The starting design is an 88-residue helical minibinder modelled against RuvC, the crossover junction endodeoxyribonuclease of Sphingopyxis alaskensis.

Target sequence: MIILGLDPSLSCTGWGLIRVEGSRISHIANGQIKTDAKAALPDRLVHLDTALAAVIADHAPKCAAVEEVFVNDNPQSTLKLAHARGVVLLGCARGGLTVTQYAPRLVKKAIVGTGGAAKGQVQAMLGVLLPGTKVAGPDAADALAVAICHANHRRR

Starting design: NQAEQAELEGQLFLLRNIYHALADNPKLFKEYARQFGGSDDPAEGFIRARYKALQADPDFRALSPENKQKIIDLLFELAEELAEKAAQ

In silico complex, binder last:
């Protein structure tokens, strides 16, 4: 089973692909999709959409997992996140993927064993769970964590 | 209840996931034991690392004694299997 994990963001969307076989997980690929902050919003969304579609086409995942987001005090930041998230969810749905969303606490718990874990603890545990993996950046790491979270929950 | 069963299954899955990663890589097993368990004995370090994580987790602490014991039993079973594999 191939799981696509996603950390949507207008500026930098993380993605990560893992294979799950029983209780074994292994890394397939990971990356980050960056958009030009100086480009017009529609062009940034097209770039994200196109790059995500390529990832889905190249790897043919069975399902996707996305971290839930919380509204913050900055309305512009919230709107940009919502735009990016909408493109990601639509892209997954058009690719035939079922999409499950996970609260940040559940993602941390699935990786470290406790929901109050610091980000450094999550990153350290990714090195254990996916040994030898070169991670493209922190957004890709977050996306891989979401994919592993789904592997944990989908077995229920 | 369903929430407790989900918690049990999640903890068992994580233990087995870590087990598979360490069982395939003896160097990583030693590094894990030192980094997360504070021990030069890999099996002891694995137990210490996972037990600390479980005790830090309010959801684990809220489990019934029976379900806590299932998780602890698996923890020790996997530690023994890791130690046996490392000795080969």
């Amino acid at each position: 089973m191939i799981i696509l994990g996603l950390d949507p963001s207008l500026s930098c969307t993380g993605w990560g692909l893992i294979r799950v076989e029983g209780s074994r997980i292994s890394h397939i690929a990971n990356g980050q999709i960056k958009t030009d902050a100086k480009a017009a919003l529609p062009d940034r969304l097209v770039h994200l959409d196109t790059a995500l579609a390529a990832v889905i086409a190249d790897h043919a995942p069975k399902c996707a997992a996305v971290e839930e987001v919380f509204v913050n005090d900055n309305p512009q930041s919230t709107l940009k996140l919502a735009h990016a998230r909408g493109v990601v969810l639509l892209g997954c749905a058009r690719g035939g993927l079922t999409v499950t969303q996970y609260a940040p606490r559940l993602v941390k718990k699935a990786i470290v064993g406790t929901g109050g874990a610091a980000k450094g603890q999550v990153q350290a545990m990714l090195g254990v769970l996916l040994p030898g993996t070169k991670v493209a950046g922190p957004d890709a790491a977050d996306a891989l964590a979401v994919a592993i979270c789904h592997a944990n929950h989908r077995r229920r | 209840n369903q929430a407790e069963q989900a918690e049990l299954e999640g903890q068992l899955f994580l233990l087995r996931n870590i087990y598979h990663a360490l069982a395939d890589n003896p160097k990583l097993f030693k590094e894990y034991a030192r980094q997360f368990g504070g021990s030069d004995d890999p099996a002891e370090g694995f137990i210490r690392a996972r037990y600390k994580a479980l005790q830090a987790d309010p959801d684990f602490r809220a489990l019934s004694p029976e379900n806590k014991q299932k998780i602890i039993d698996l923890l020790f079973e996997l530690a023994e299997e890791l130690a046996e594999k490392a000795a080969q």

Nothing here is measured in a laboratory: the structures and the effect of each substitution are computed predictions.

The binder's first helix runs along the target, with Phe13, Arg16, Asn17 and His20 gathered around target Ser23. Binder Ile18, Leu28, Tyr32 and Phe36 cover a hydrophobic patch that includes target Met125 and Val128, while binder Glu7, Asp57 and Asp59 form salt bridges with target Lys109. Each step modifies the best design so far, the incumbent, and is compared with it.

## Step 1: R16L, L28G, D59L

Do R16L, L28G and D59L favour binding or disfavour it? They are predicted to disfavour it strongly, and are dropped.

In the incumbent, Arg16 rests against target Ser23, Leu28 in helix 2 covers target Val128 and Pro131, and Asp59 in helix 4 pairs with target Arg105 and Lys109. The variant cannot be placed reliably. Losing both a charge and a hydrophobic side chain could explain this, but no single substitution can be blamed.

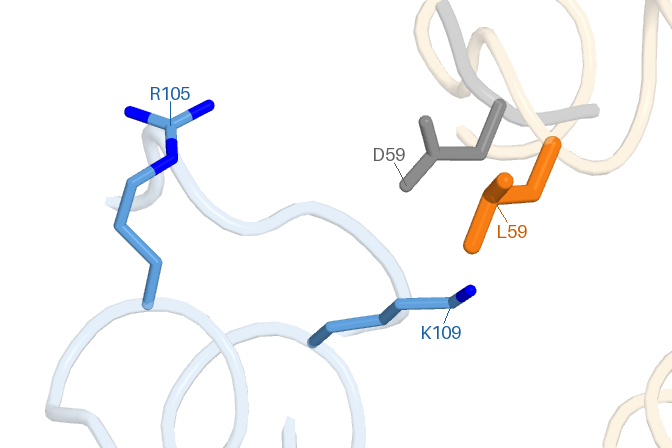
D59L beside target Arg105 and Lys109, with the old side chain gray, the new one orange and target residues blue. Here and below, any dashes link polar atoms that lie close in one sampled model; a bond that most other predictions lack is treated as absent in the text.

## Step 2: Y32F

Is binding gained or reduced with Y32F? Neither: the prediction is about the same, and Tyr32 stays.

Either ring at this helix 2 position lies against target Met125 and Val128, suggesting that the hydroxyl contributes little.

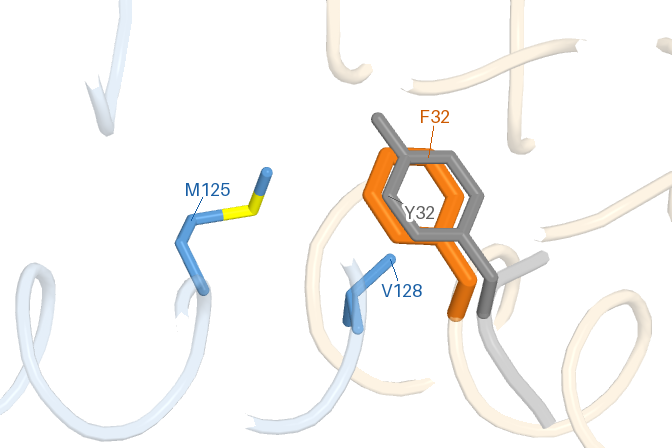
Y32F beside target Met125 and Val128.

## Step 3: L14I, R16E

Up, down or flat: where does binding go with L14I and R16E? Down, by prediction, so neither is kept.

In helix 1, Leu14 grazes the target stretch from Lys109 to Gly113, and Arg16 meets target Ser23. The variant has no dependable placement, so its contacts offer no explanation. The branching of isoleucine or the reversed charge could be responsible.

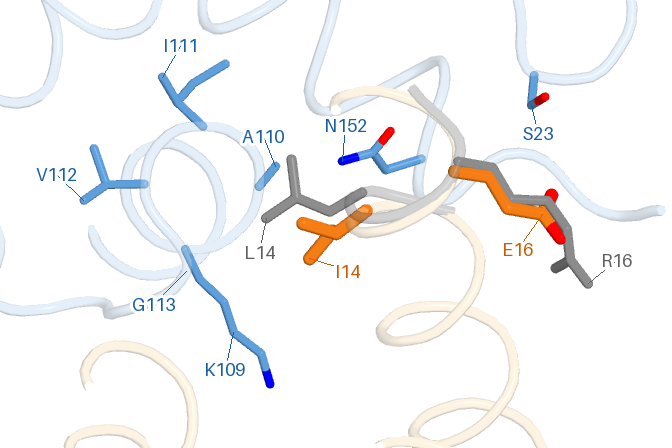
L14I and R16E with target Ser23, Lys109 through Gly113, and Asn152.

## Step 4: R16Q

Does R16Q help or hurt? Neither, in the model, and the incumbent stands.

Glutamine leans on target Ser23 as arginine does, so this contact apparently needs no positive charge.

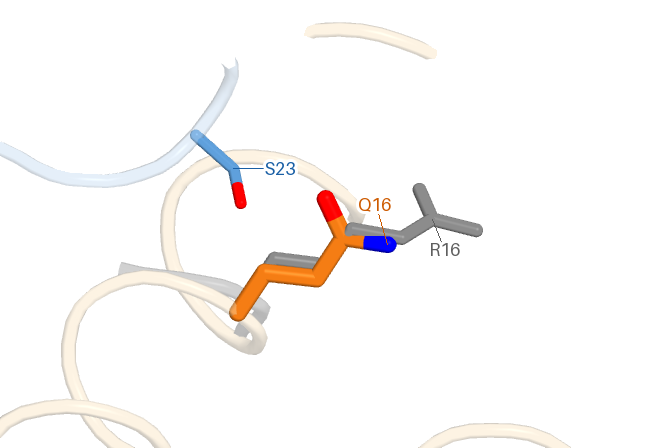
R16Q beside target Ser23.

## Step 5: N17T

Does N17T strengthen the binder's hold on the target? Yes, predicted binding is far stronger, and this variant becomes the incumbent.

Asn17 in helix 1 hydrogen-bonds to the backbone of target Ser23 and touches target Ile25 and Leu129. Threonine simply sits against Ser23. Its compact shape may fit better, but the contacts alone do not explain so large a gain.

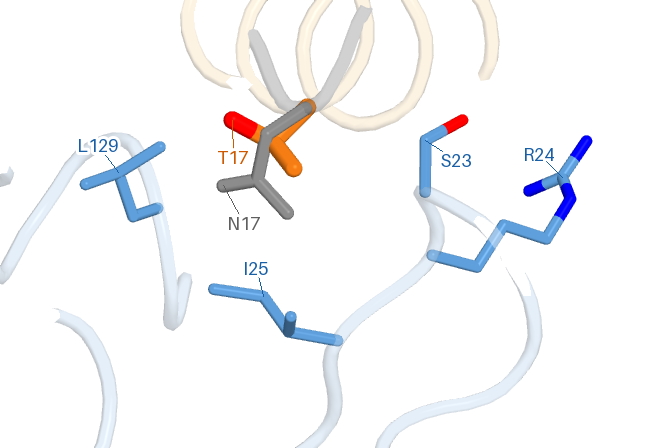
N17T among target Ser23, Arg24, Ile25 and Leu129.

## Step 6: E7K, A21L, D24R

Do E7K, A21L and D24R disrupt association with the target? Yes, the predicted disruption is severe, and all are discarded.

These helix 1 changes leave no trustworthy pose. Binder Glu7 and Asp24 pair with target Lys109 and Arg24 respectively, so reversing their charges probably turns attraction into repulsion. Leucine also adds bulk where binder Ala21 just reaches target Val128.

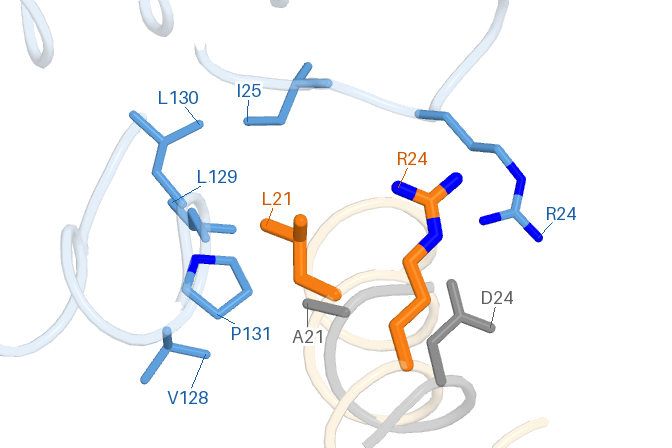
A21L and D24R, laid onto the earlier design's pose, near target Arg24, Val128 and Leu129.

## Step 7: F13H, F36Y

Do F13H and F36Y favour binding or disfavour it? They disfavour it heavily in the prediction, and both phenylalanines stay.

Phe13 in helix 1 lies against target Ser23, Ala151 and Asn152. Histidine loses the Ala151 contact while hydrogen-bonding to target Asn152 and the Gly22 backbone. In a binder loop, Tyr36 only skims target Ala124 and Met125, which Phe36 covers. The new hydrogen bonds seem not to repay the lost nonpolar packing.

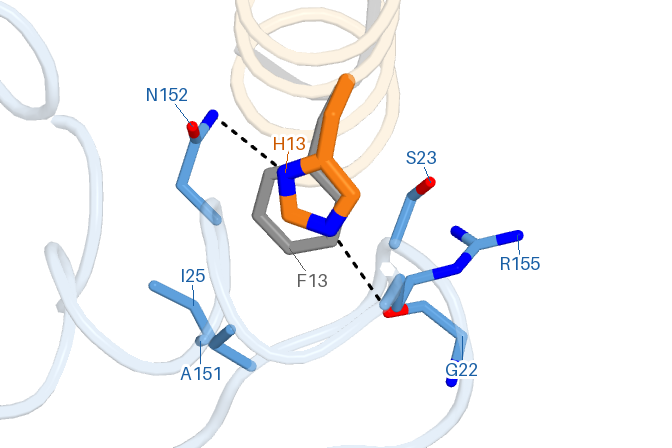
F13H with target Gly22, Ser23, Ala151 and Asn152.

## Step 8: R50M, A56T

Is binding gained or reduced with R50M and A56T? Computed binding is greatly reduced, and the pair is dropped.

Both helix 3 positions lose a hydrogen bond: Arg50 to the backbone of target Val112, and the Ala56 backbone to target Thr114. Methionine, whose side chain cannot donate such a bond, finds no lasting contact, and threonine hardly reaches Thr114. Either loss may matter.

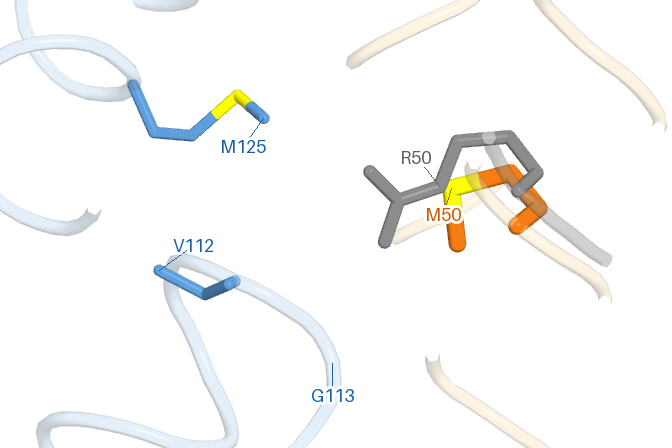
R50M near target Val112, Gly113 and Met125.

## Step 9: E7R, Q11E, I18R

Do E7R, Q11E and I18R send binding up, send it down or leave it flat? Sharply down, as modelled, so the incumbent remains.

Along helix 1, Arg7 loses the salt bridge to target Lys109, and Glu11 only brushes that lysine. Arg18 still touches target Met125 and adds a hydrogen bond to the target's Ile111 backbone, but bringing a charge into a hydrophobic patch is probably costly.

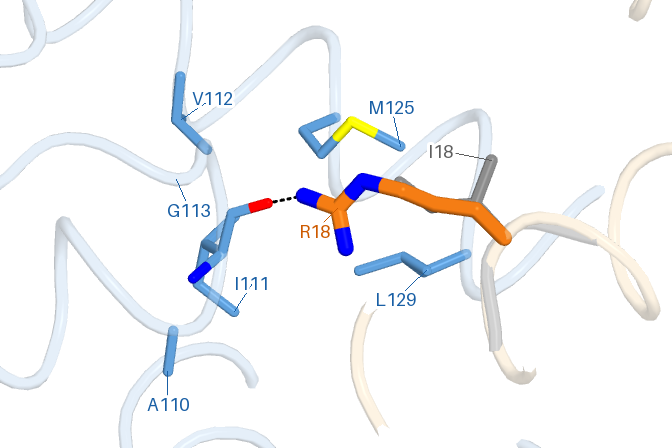
I18R near target Ile111, Met125 and Leu129.

## Step 10: Q35Y

Does Q35Y help or hurt? Neither is predicted, and Gln35 stays.

Tyrosine in helix 2 settles against target Ala124, which glutamine scarcely touches. An added contact need not improve a design.

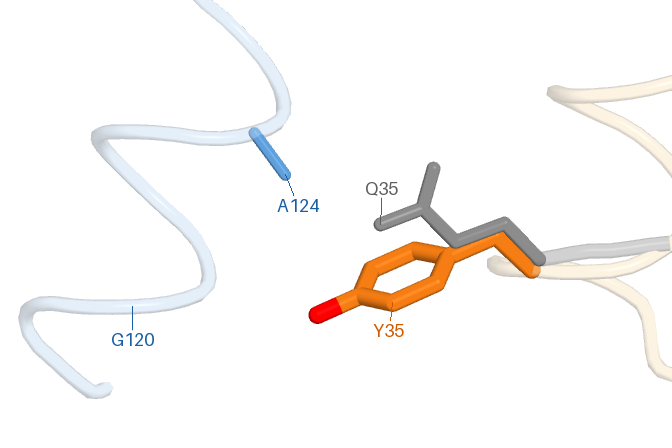
Q35Y beside target Gly120 and Ala124.

## Step 11: A21L

Does A21L alone strengthen the binder's hold? No, binding is expected to be far weaker, and alanine stays.

Ala21 lightly touches target Val128, whereas the leucine variant has no reliable pose. There is probably too little room for it. This substitution could account for step 6 by itself, so that step does not establish the cost of its charge reversals.

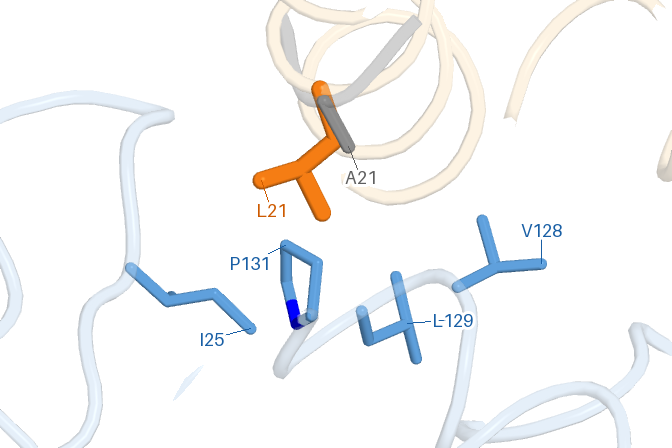
A21L among target Ile25, Val128, Leu129 and Pro131.

## Step 12: R16Q, L63M

Do R16Q and L63M disrupt association? No, they are predicted to promote it, and both join the incumbent.

Gln16 keeps the contact with target Ser23, and binder loop position 63 has no consistent target contact before or after. Elsewhere, binder Gln11 gains a hydrogen bond to the backbone of target Gly113. R16Q alone is neutral in step 4, but that design lacks Thr17, so the credit cannot be assigned. The effect may be indirect.

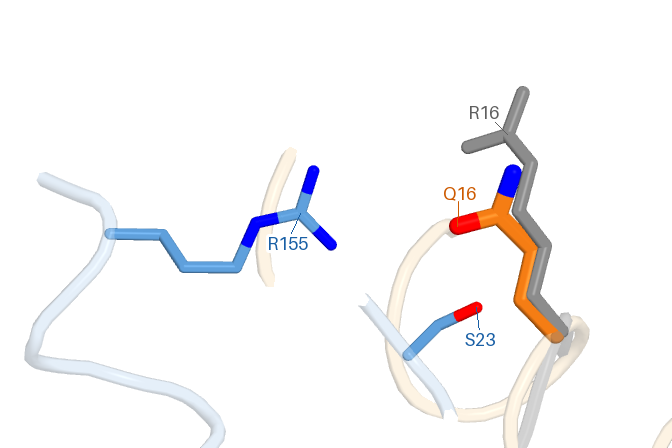
R16Q with target Ser23 and Arg155.

## Step 13: A6D, A53F, E77D

Do A6D, A53F and E77D favour binding or disfavour it? They favour it in the model, and all are carried forward.

Asp6 in helix 1 rests against target Arg156, and Phe53 in helix 3 against target Val112, where the alanines make only glancing contact. Position 77 in helix 5 stays off the interface. An acid beside arginine and a ring against valine are both plausible contributors, though neither is tested alone.

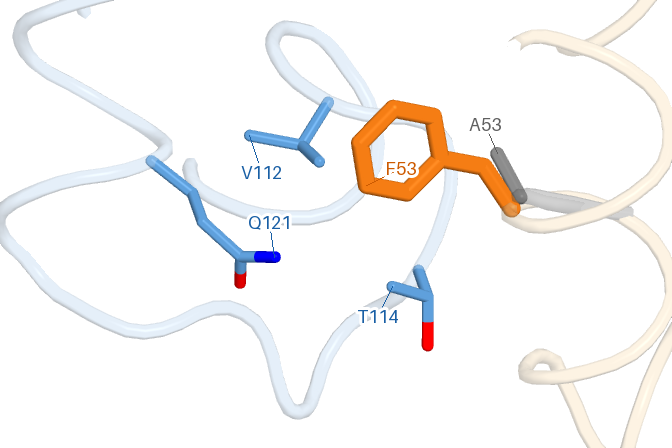
A53F with target Val112, Thr114 and Gln121.

## Step 14: L14W

Is binding gained or reduced with L14W? Predicted binding is much reduced, and leucine stays.

Leu14 now nestles against target Ala110 and Ile111. Tryptophan hydrogen-bonds to their backbones instead, while binder Glu9 loses a salt bridge to target Arg156 and binder Gln11 its bond to target Gly113. The large ring probably displaces helix 1.

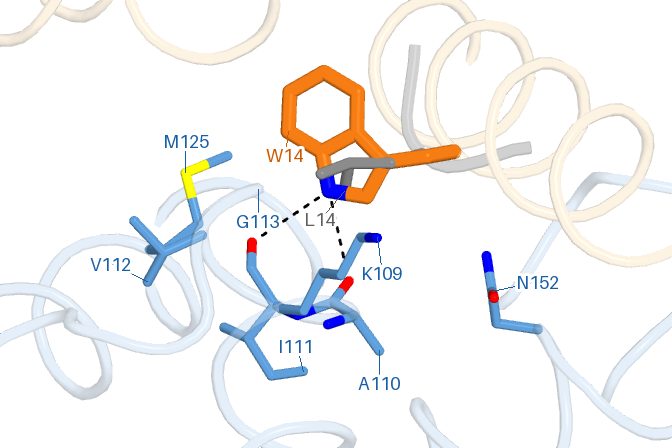
L14W with target Ala110, Ile111 and Gly113.

## Step 15: I18M, D57Y

Up, down or flat: what do I18M and D57Y do to binding? The prediction goes far down, and neither is kept.

Met18 preserves the contact with target Met125. In a binder loop, Tyr57 replaces the salt bridge to target Lys109 with a hydrogen bond and packing. The lost charge pairing is a likely cause, although methionine's different shape may contribute.

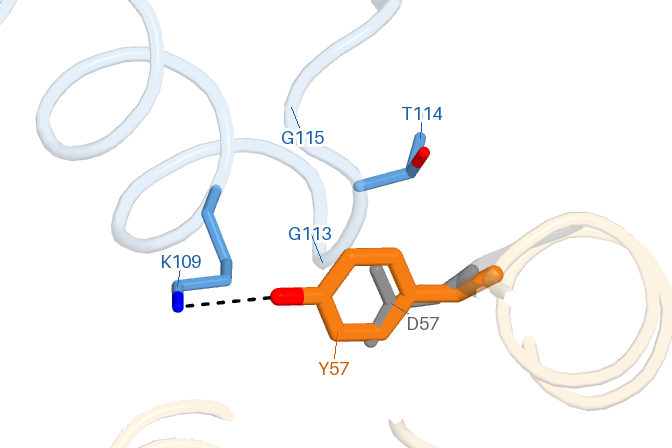
D57Y beside target Lys109 and Thr114.

## Step 16: Y32R, R50E

Do Y32R and R50E help or hurt? They hurt modelled binding badly, and are discarded.

Arg32 keeps tyrosine's contact with target Met125 but loses Val128. Glu50 cannot supply arginine's hydrogen bond to the target's Val112 backbone. As in step 8, losing that bond accompanies a large decline, again alongside another substitution.

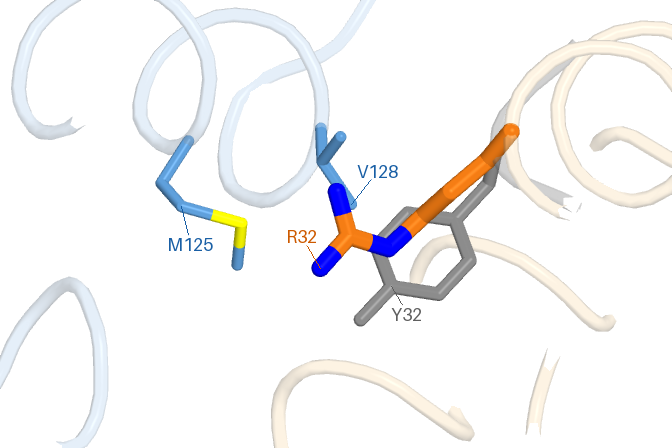
Y32R beside target Met125 and Val128.

## Step 17: D6E, L12K, E80R

Do D6E, L12K and E80R strengthen the binder's hold? No, predicted binding stays roughly where it is, and the incumbent stands.

Glu6 still meets target Arg156 and adds a backbone hydrogen bond, while binder Glu9 loses its salt bridge there, perhaps an even trade. Binder positions 12 and 80 make no regular target contact in either design.

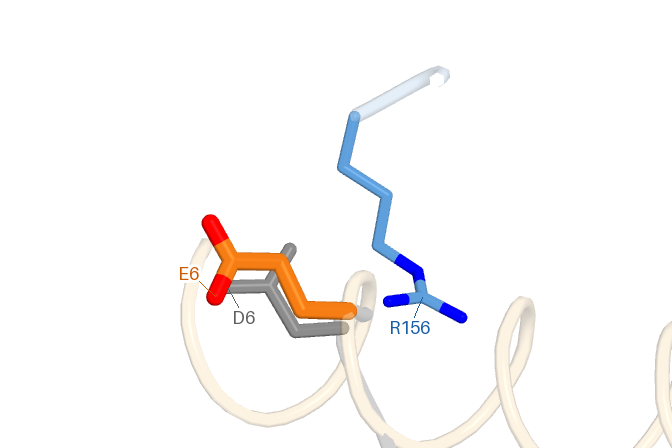
D6E beside target Arg156.

## Step 18: L22A, F53Y

Do L22A and F53Y disrupt association? Yes, computed association weakens, and both are dropped.

Ala22 in helix 1 gives up leucine's faint contact with target Val128. Tyr53 still lies on target Val112, but binder Ala56 loses its backbone hydrogen bond to target Thr114. Either the added hydroxyl or the shortened side chain could be responsible.

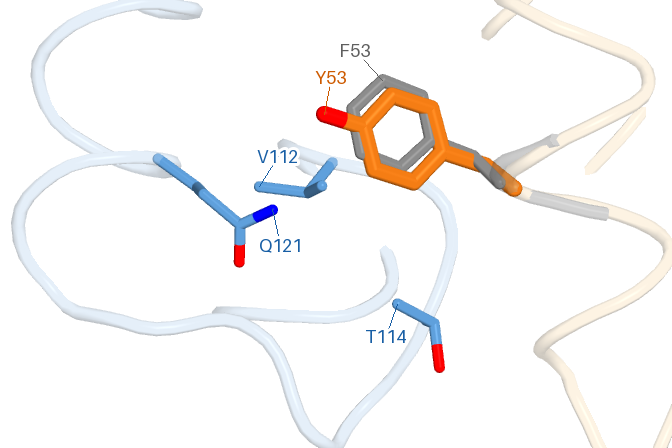
F53Y with target Val112, Thr114 and Gln121.

## The best design and what the target wants

The best design comes from step 13. It carries A6D, R16Q, N17T, A53F, L63M and E77D, has a confidently modelled interface, and is predicted to bind far better than the start.

Final design: NQAEQDELEGQLFLLQTIYHALADNPKLFKEYARQFGGSDDPAEGFIRARYKFLQADPDFRAMSPENKQKIIDLLFDLAEELAEKAAQ

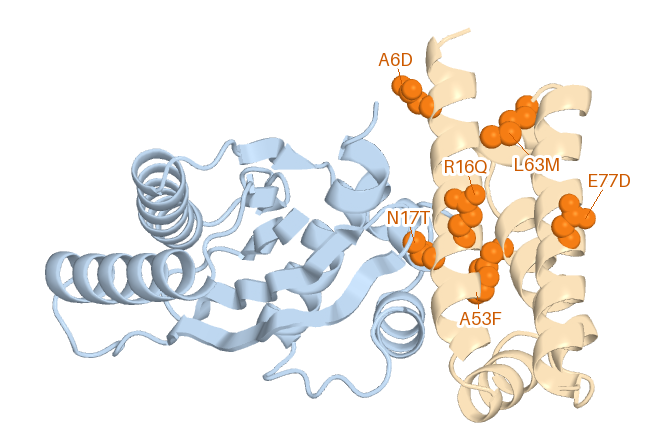
The final complex, with the target pale blue, the binder pale orange and side chains that differ from the start as orange spheres.

The predictions favour a close-fitting first helix on the binder. The clearest evidence, from single substitutions, supports threonine over asparagine at 17, alanine over leucine at 21, and leucine over tryptophan at 14. Position 16 accepts arginine or glutamine.

They also favour nonpolar cover for the target's Met125 and Val128 patch from binder Ile18, Leu28, Phe36 and either tyrosine or phenylalanine at 32, with Phe13 against target Ala151 and Phe53 against target Val112. Acids suit binder positions 7, 57 and 59 near target Lys109, 24 near target Arg24, and 6 and 9 near target Arg156, while binder Arg50 donates a hydrogen bond to the target backbone. Most of these preferences rest on modelled contacts and combined substitutions, so they are less certain.

The predictions argue against extra bulk at binder positions 14 and 21, charges in the hydrophobic patch, and removing acids that face the target's basic residues, even when the replacement offers a new hydrogen bond.